# Mutations at an Antibody Interface with a RidA Family Protein

The target is a RidA family protein from Betaproteobacteria, and the binder is an antibody Fv made of a VH and a VL chain, each numbered sequentially from its first residue. Whether a mutation strengthened, weakened or preserved binding was judged by computation, and the structures are likewise models, not measurements.

Target sequence: MGVVAPGSRLVFVAGQGGETEDGRLPPDFSGQARQALANLCVALAAAGAEPADVVKLTVLIVDHDETRLRVLGEALDRVWGAAMKPTCTLIPVPRLALDGMLFEVEALAALPA

Starting design: VH: EVQLLESGGDLIQPGGSLRLSCAASGVTRRIRYMSWVRQAPGKGLEWVSIIWEGGDTYYADSVKGRFTISRDNSKNTLYLQMHSLRAEDTAVYYCARIRFLYSMDVWGKGTTVTVSS VL: DIVMTQSPSFLSASVGDRVTITCRASQGDDYWFAWYQQKPGKAPKLLIQAAYILASGVPSRFSGSGSGTEFTLTISSLQPEDFATYYCQQGYDFPLTFGQGTKVEIK

The predicted pose of the binder on its target:
């Protein structure tokens, strides 16, 4: 459960795909998930936030299965640790915005007043 | 600004035990991730262990089973309990605050552990 | 384990020179890298976070660049206080690992 204190400043981070700085998509799901979470971290930093400020994640996965669920869990663990992950909804989707995209993550963060 | 101060380093014989402490001051937001990094004399940096705020831990293979990282959030203090010390554990031990993508933005001054017979 | 290889291991340069240190990771990708400066007898100091982001209080002559598994720390105009050893570090996977270090000497 995530609880936002009164007076908090809310940060809405648009969906982040797994594209590298040069626009390349890693060929595998794990690579895309790790890169998307890194892109999320950089976007949070631009707003003065950090992963610890995230209260909600939404993850969109193409061709979801329990192998990809495990890969997602490992990727989240690398950013937050197993016990401190934000609340997260996983939505299996038929496809994402661009060909080859397998993973997208968006976040809601809260900063202190 | 956050400041970190290690203590507890000493000269000890192989097989001995030692507990290091790292006190954090100037803390305005909870420190979510803390780490120990060591540096043997004249050598590079070696990551030792990490602890998340929720208590999850990871260890370098060289210290697994011998070292235990822990924290007391009420005191803003990080600990490293070391057992079965070996000569190769001789190093300056730093505590560090971890930020996103595992960069370490605040470091203590270090405490020296010397393991020698 | 992800191996971090820095080049060069030693570098001698004059005040005012542009200095470049390269780090190659055996695995990883954008943003998972940091750079540290360590002066003799002192703790390391974070210079660059997420491969590109200058840490608070670090002079603007320092910058990070690169892509994939090859990353570069640049000092645009070397100053006497930049005599130090520089380390890269990856956060992509455990165990966290550092490069072997690059010692920068002032001529």

## VH Asp56Phe with VH Leu101Met

Consider VH Asp56Phe together with VH Leu101Met, made in the starting design. Asp56, in CDR-H2, had a side chain that hydrogen-bonded to the backbone of the target's Ala82. Leu101, in CDR-H3, packed against the target's Ala38 and Cys41. Relative to the starting design, the predicted affinity of this variant for the target was plainly lowered, so the starting design remained the best so far.

The model did not place either new side chain reliably, so no replacement contacts could be read. Phenylalanine has no polar group in its side chain and could not have renewed the hydrogen bond of Asp56, which may have contributed. The share owed to Leu101Met is unknown.

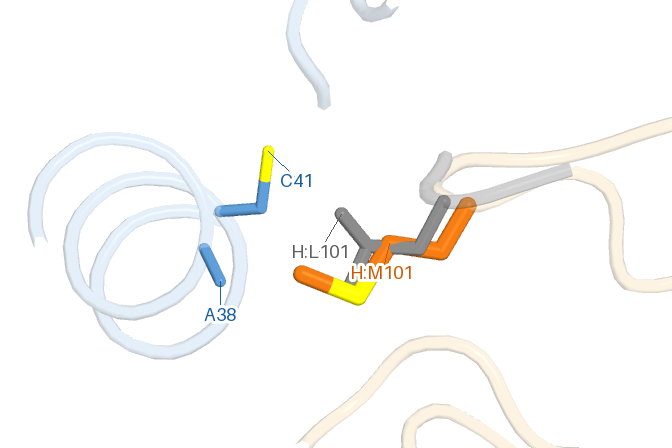
Close-up of VH Leu101Met beside target residues Ala38 and Cys41, with the old side chain in gray, the new one in orange and the target's residues in blue. Dashes in these pictures mark polar contacts in a single prediction; a bond that most other predictions lack is treated as absent in the text.

## VL Asp29Thr with VL Asp93Gln

The next variant replaced two acidic residues of VL. Asp29, in CDR-L1, packed on the target's Thr20 and formed a salt bridge with its Arg24. Asp93, in CDR-L3, formed a salt bridge with the target's Arg78. According to the structural model, Asp29Thr and Asp93Gln together greatly decreased the predicted binding to the target, and the starting design was kept.

Neither new residue had a dependable modelled position. Threonine and glutamine are both uncharged, so neither could form a salt bridge with an arginine. Losing that charge pairing is a likely reason, though the pair does not show which aspartate mattered more.

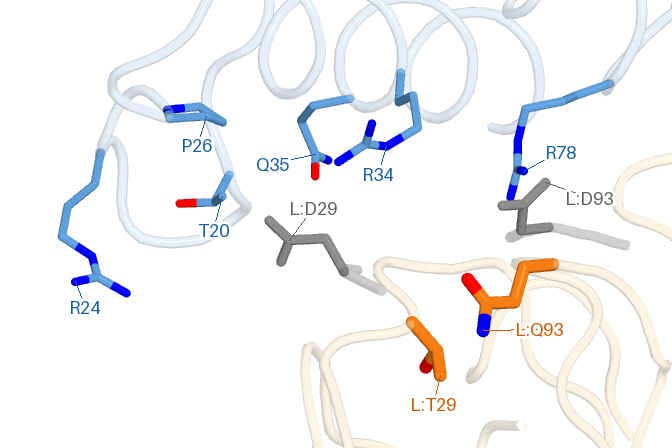
Close-up of VL Asp29Thr and Asp93Gln near target residues Thr20, Arg24, Arg34 and Arg78.

## VH Arg29Gly with VH Tyr102Gly

Here two large VH side chains were cut back to glycine. Arg29, in CDR-H1, made salt bridges with the target's Glu50 and Asp53. Tyr102, in CDR-H3, packed on the target's Arg78 and hydrogen-bonded to that residue's backbone. In the event of Arg29Gly and Tyr102Gly, affinity for the target was predicted to decrease by a large margin. The best design so far did not change.

The region around both glycines was modelled without confidence. Since glycine has no side chain beyond a hydrogen atom, it could replace neither the positive charge nor the aromatic ring. That probably explains the drop, but not how it divides between the two positions.

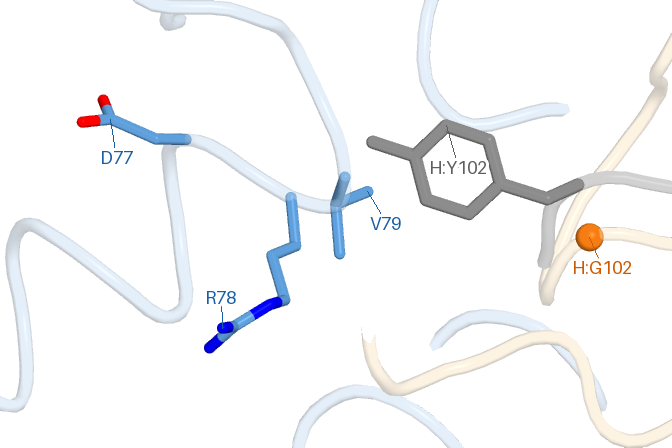
Close-up of VH Tyr102Gly near target residues Asp77, Arg78 and Val79.

## VH Trp52His with VH Arg99Tyr

Trp52, in CDR-H2, packed on the target's Gly81, while Arg99, in CDR-H3, formed a salt bridge with the target's Glu50. This variant carried Trp52His and Arg99Tyr. Logged as a pair, they gave a predicted affinity for the target that was plainly worsened, and the starting design stayed in place.

The new side chains could not be positioned with confidence. Histidine offers a smaller aromatic surface than tryptophan, and tyrosine lacks arginine's positive charge. Either loss could have contributed.

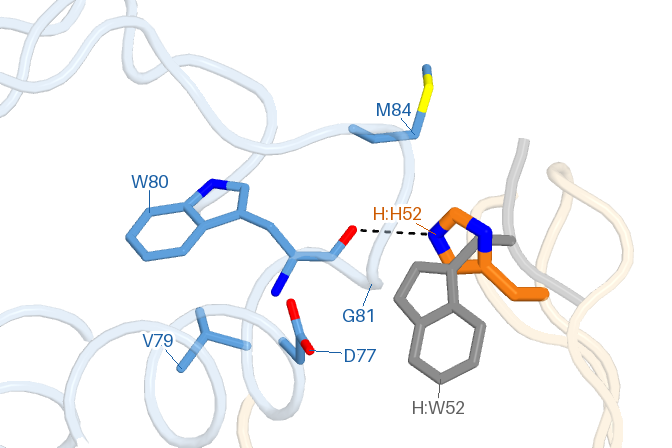
Close-up of VH Trp52His near target residues Val79, Trp80, Gly81 and Met84.

## VL Asp93Glu

This variant returned to VL Asp93 in CDR-L3, the partner of the target's Arg78 in a salt bridge, and changed it alone to glutamate. My guess is that Asp93Glu left binding about unchanged, as the computed ranking put the variant level with the starting design. It was not carried forward.

Glu93 made only light contact with the target's Arg34 and Arg78. Nearby, VL Asp30 shifted from lying close to the target's Glu21 to lying close to its Asp22, an acidic neighbor in either case. Glutamate keeps the negative charge of aspartate, which may be why the swap was tolerated near two arginines.

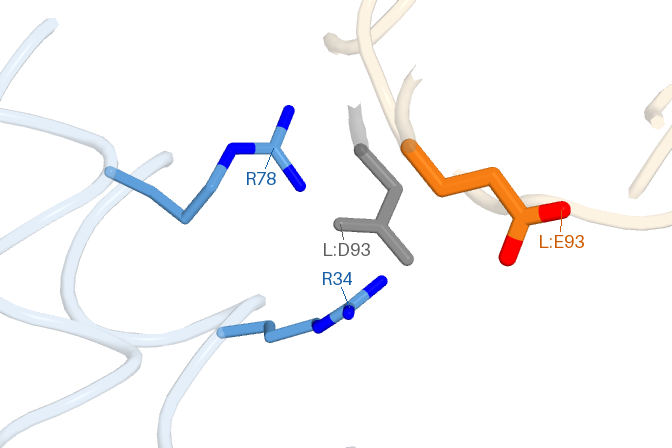
Close-up of VL Asp93Glu beside target residues Arg34 and Arg78.

## VH Glu53Pro with VL Tyr31Ala

Consider VH Glu53Pro combined with VL Tyr31Ala. Glu53, in CDR-H2, only grazed the target's Met84. Tyr31, in CDR-L1, was far more engaged: it hydrogen-bonded to the target's Glu21 and packed on Ala38, Asn39 and Val42. Relative to the starting design, the predicted affinity of this binder for the target was plainly raised. Both mutations were carried forward in a new best design so far.

Pro53 lightly touched the target's Ala52 and Trp80, and Ala31 lightly touched Gln35 and Ala38. Several contacts disappeared, including the VL Asp29 salt bridge with the target's Arg24. In exchange, VH Arg32 gained a salt bridge with the target's Glu50, and VH Arg29 packed on Pro112. The new charge pairing may have outweighed the losses, but the two mutations were not separated.

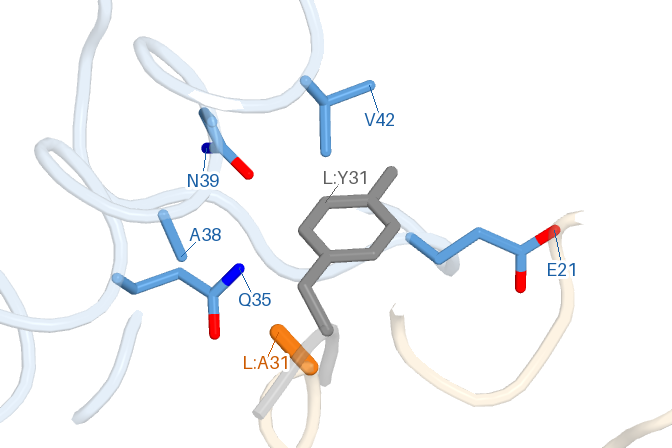
Close-up of VL Tyr31Ala near target residues Glu21, Gln35, Ala38, Asn39 and Val42.

## VH Tyr33Phe with VH Asp56Asn

In the updated design, Tyr33 of CDR-H1 hydrogen-bonded to the backbone of the target's Val79. Asp56 of CDR-H2 now packed on the target's Gly81, Ala82 and Ala83 and hydrogen-bonded to the backbone of the last two. According to the structural model, Tyr33Phe with Asp56Asn greatly decreased the predicted binding to the target. The best design so far was retained.

No trustworthy placement emerged for Phe33 or Asn56. Phenylalanine lacks the hydroxyl group of tyrosine, and asparagine lacks the negative charge of aspartate. One or both changes may have hurt, but the missing contacts leave the size of the drop unexplained.

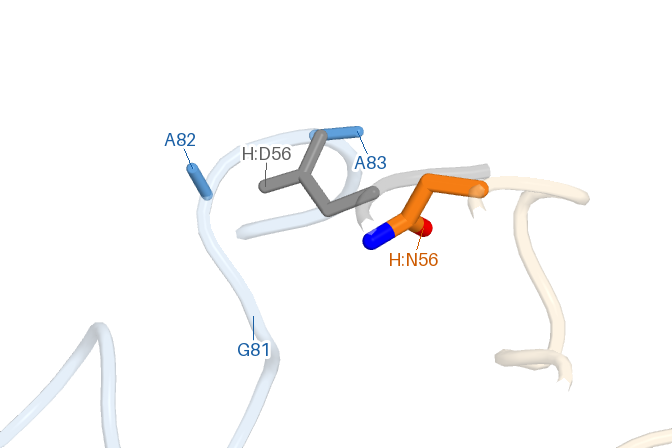
Close-up of VH Asp56Asn near target residues Gly81, Ala82 and Ala83.

## VH Tyr33Ala

The same CDR-H1 tyrosine, with its hydrogen bond to the backbone of the target's Val79, was next changed alone, to alanine. In the event of Tyr33Ala, affinity for the target was predicted to stay about where it was. The variant was not adopted.

Ala33 made no steady contact with the target. VH Arg32 gave up its packing on the target's Glu50 and its contacts with Ala52, while VH Arg30 gained a salt bridge with Glu50 and a hydrogen bond to the backbone of Gly48. This second arginine may have compensated for what was lost.

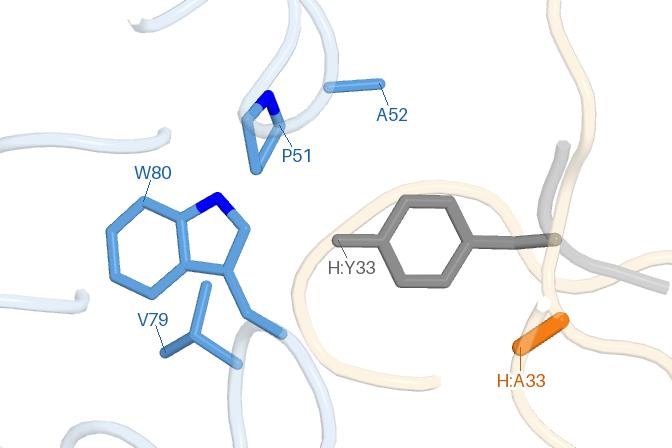
Close-up of VH Tyr33Ala near target residues Pro51, Ala52, Val79 and Trp80.

## VH Tyr33Trp with VH Asp56Ala

This variant enlarged one side chain and trimmed another. Tyr33 still hydrogen-bonded to the target's Val79 backbone, and Asp56 still packed along Gly81, Ala82 and Ala83 while hydrogen-bonding to the backbone of Ala82 and Ala83. Logged for Tyr33Trp and Asp56Ala: predicted affinity for the target plainly worsened. The best design so far stood.

Trp33 packed on the target's Pro51, but Ala56 kept only a faint contact with Ala83. VH Arg32 also lost its salt bridge with Glu50 and its hydrogen bond to the backbone of Ala52. Alanine cannot form the side-chain hydrogen bonds that aspartate made, a probable part of the cost.

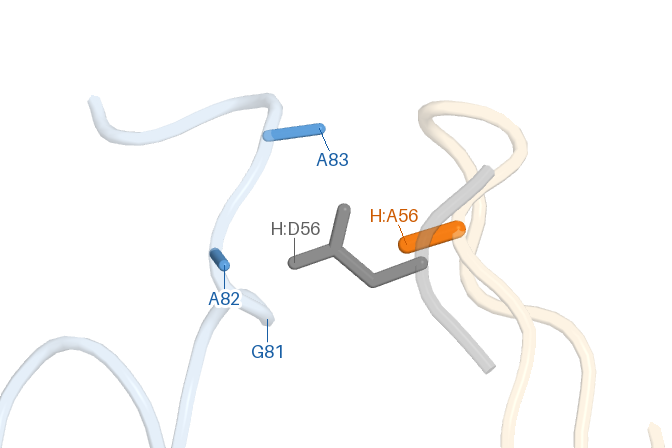
Close-up of VH Asp56Ala near target residues Gly81, Ala82 and Ala83.

## VH Tyr33Lys with VH Arg99Tyr

Tyr33, bonded to the target's Val79 backbone, became lysine. In the same variant Arg99 of CDR-H3, in a salt bridge with the target's Glu50, became tyrosine. My guess is that Tyr33Lys and Arg99Tyr together left binding about unchanged, since the computed ranking barely separated this variant from the best design so far, which was kept.

Lys33 hydrogen-bonded to the backbone of both Arg78 and Val79, and Tyr99 packed on Glu50. VH Arg30 also formed a salt bridge with Glu50, while VH Arg32 lost its contacts with Ala52. A positive charge from Arg30 may have stood in for that of Arg99.

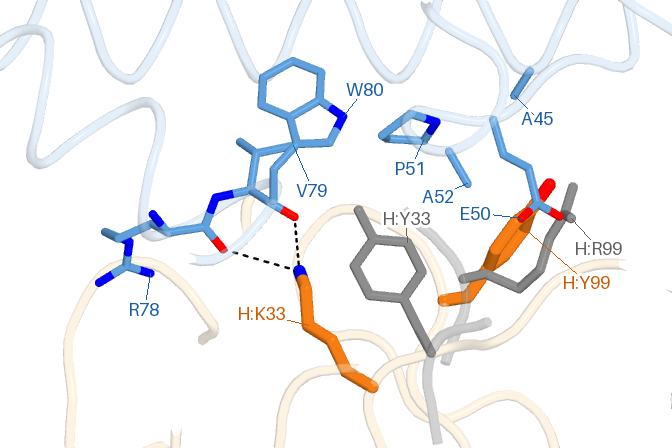
Close-up of VH Tyr33Lys and Arg99Tyr near target residues Glu50, Arg78 and Val79.

## VH Tyr102His with VL Trp32Leu

Consider VH Tyr102His with VL Trp32Leu. Tyr102, in CDR-H3, packed on the target's Arg78 and hydrogen-bonded to its backbone. Trp32, in CDR-L1, packed on the target's Ala38. Relative to the best design so far, the predicted affinity of this binder was plainly lowered, and neither mutation was kept.

His102 preserved the hydrogen bond but not the packing, and Leu32 made only slight contact with Gln35 and Ala38. VH Arg32 lost its salt bridge with the target's Glu50 as well. The smaller side chains probably covered less of the target's surface, though the two effects cannot be told apart.

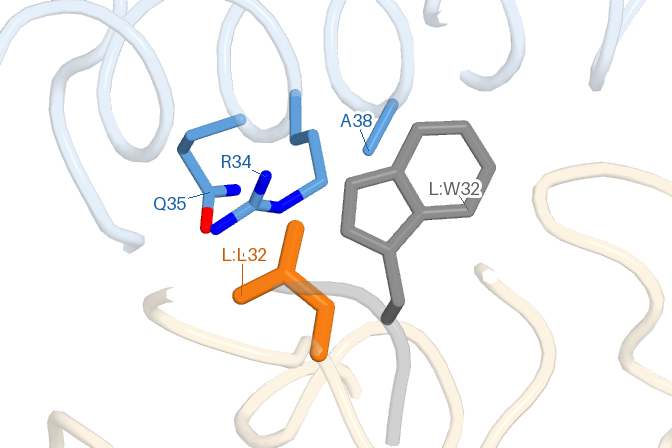
Close-up of VL Trp32Leu near target residues Arg34, Gln35 and Ala38, with the old binder laid onto the new pose.

## VH Tyr102Arg with VL Tyr92Glu

Tyr102 was changed again, this time to arginine, alongside Tyr92Glu in CDR-L3. Tyr102 had the same packing and hydrogen bond at the target's Arg78 as before. VL Tyr92 packed on and hydrogen-bonded to the target's Arg34, and its own backbone hydrogen-bonded to Arg78. According to the structural model, the pair plainly decreased the predicted binding to the target, leaving the best design so far unchanged.

Glu92 formed a salt bridge with Arg34 and kept the backbone hydrogen bond to Arg78. Arg102 still reached the backbone of Arg78, but its positive charge now lay close to that residue's own. Repulsion between the two arginines is a plausible cause.

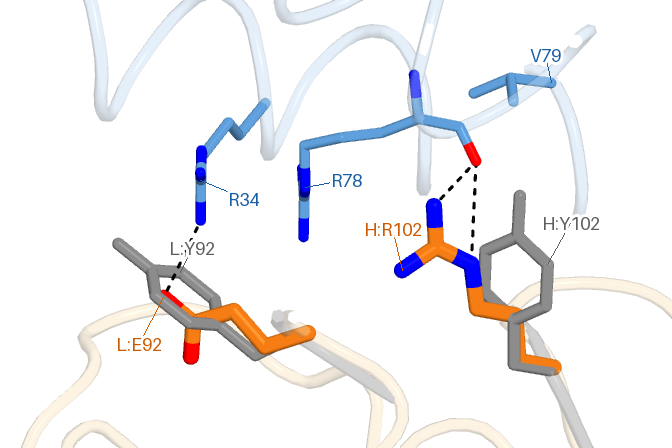
Close-up of VL Tyr92Glu and VH Tyr102Arg near target residues Arg34, Arg78 and Val79.

## VH Arg29His with VH Gly54Lys

Arg29, in CDR-H1, made salt bridges with the target's Glu50 and Asp53 and packed on Pro112. Gly54, in CDR-H2, brushed Ala83 and Met84. In the event of Arg29His and Gly54Lys, affinity for the target was predicted to decrease plainly. The best design so far held its place.

His29 found no steady contact, whereas Lys54 packed on Ala83 and Met84. VH Arg32 lost its hydrogen bond to the backbone of Ala52, and VH Asp56 its packing on Gly81. Histidine is shorter than arginine and often uncharged, so it was probably a poorer partner for two acidic residues.

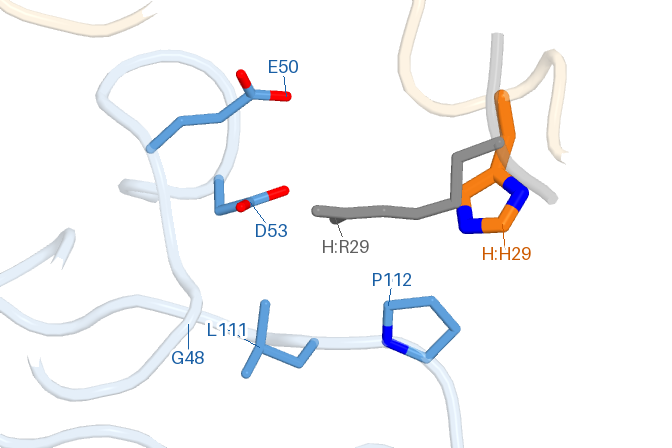
Close-up of VH Arg29His near target residues Glu50, Asp53 and Pro112.

## VH Phe100Leu

Phe100, in CDR-H3, packed on a nonpolar patch of the target formed by Cys41, Val42 and Ala45. It was changed alone, to leucine. Logged for Phe100Leu: predicted affinity for the target plainly improved. The mutation was carried forward, joining VH Glu53Pro and VL Tyr31Ala in the best design so far.

Leu100 packed on the same three residues, and VL Ile53 lost its packing on Val42, so the contacts do not account for the gain. Leucine is smaller than phenylalanine but still nonpolar, and may simply have suited the patch better.

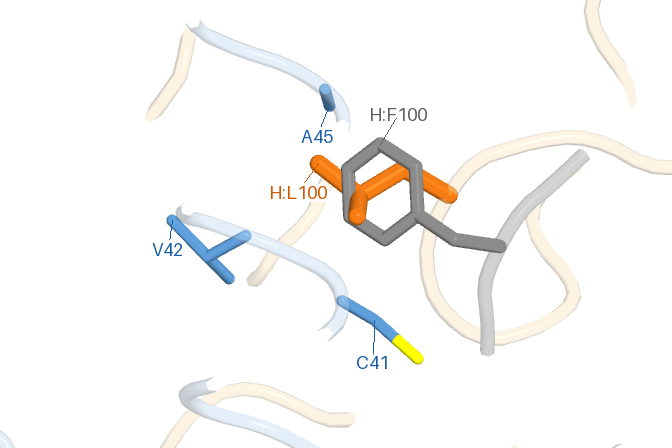
Close-up of VH Phe100Leu against target residues Cys41, Val42 and Ala45.

## VH Tyr33Trp with VH Pro53Asp

In this variant Tyr33 of CDR-H1, hydrogen-bonded to the target's Val79 backbone, again became tryptophan, and Pro53 of CDR-H2, which packed on the target's Ala52, became aspartate. My guess is that Tyr33Trp and Pro53Asp together weakened binding, as the variant was predicted to be plainly worse than the best design so far. Neither was kept.

Trp33 packed on Pro51, while Asp53 only skimmed Ala52 and Met84. VH Tyr102 gained a hydrogen bond to Arg78, but VH Trp52 lost one to that residue's backbone. A charged aspartate is less suited than proline to packing on alanine, which may be part of the reason.

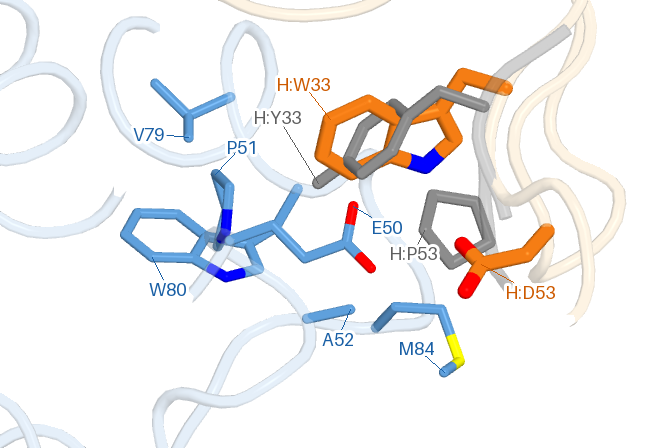
Close-up of VH Tyr33Trp and Pro53Asp near target residues Pro51, Ala52, Val79 and Met84.

## The Final Design

The overall best design carried VH Glu53Pro, VH Phe100Leu and VL Tyr31Ala. It was predicted to bind far better than the starting design, with moderate confidence in its modelled interface.

Final design: VH: EVQLLESGGDLIQPGGSLRLSCAASGVTRRIRYMSWVRQAPGKGLEWVSIIWPGGDTYYADSVKGRFTISRDNSKNTLYLQMHSLRAEDTAVYYCARIRLLYSMDVWGKGTTVTVSS VL: DIVMTQSPSFLSASVGDRVTITCRASQGDDAWFAWYQQKPGKAPKLLIQAAYILASGVPSRFSGSGSGTEFTLTISSLQPEDFATYYCQQGYDFPLTFGQGTKVEIK

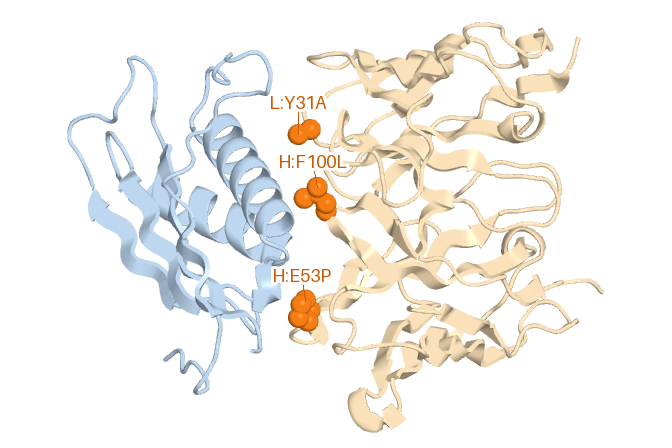
The whole final complex, with the target in pale blue, the binder in pale orange and the side chains that differ from the starting design as orange spheres.

## What This Target Wants from a Binder

The predictions favor positive charge in CDR-H1 facing the target's acidic Glu50 and Asp53. In the final model, VH Arg29 and Arg32 supplied it. Both variants that replaced Arg29 were predicted to be worse, though each carried a second mutation. Arg99 also paired with Glu50, but tyrosine there was tolerated alongside Tyr33Lys and not alongside Trp52His, so its importance remains open.

Along the target's Gly81 to Ala83 stretch, the predictions favor an aspartate at VH position 56. Phenylalanine, asparagine and alanine were all predicted to be worse there, always with a partner mutation. Position 33 was more forgiving: alanine alone was neutral, as was lysine with Arg99Tyr, while both tryptophan variants fared worse in combination.

The target's patch of Cys41, Val42 and Ala45 calls for a nonpolar side chain at VH position 100, and leucine was preferred to phenylalanine in a direct comparison. Proline at VH position 53 and alanine at VL position 31 improved the prediction as a pair, so their separate merits are unknown.

Near the target's Arg34 and Arg78, it seems wise to keep tyrosine at VH position 102 and an acidic residue at VL position 93, where glutamate matched aspartate. What the predictions advise against is added positive charge beside Arg78, and trimming large contact residues such as VH Tyr102, VH Trp52 and VL Trp32. These last cautions rest on paired mutations and are best tested one at a time.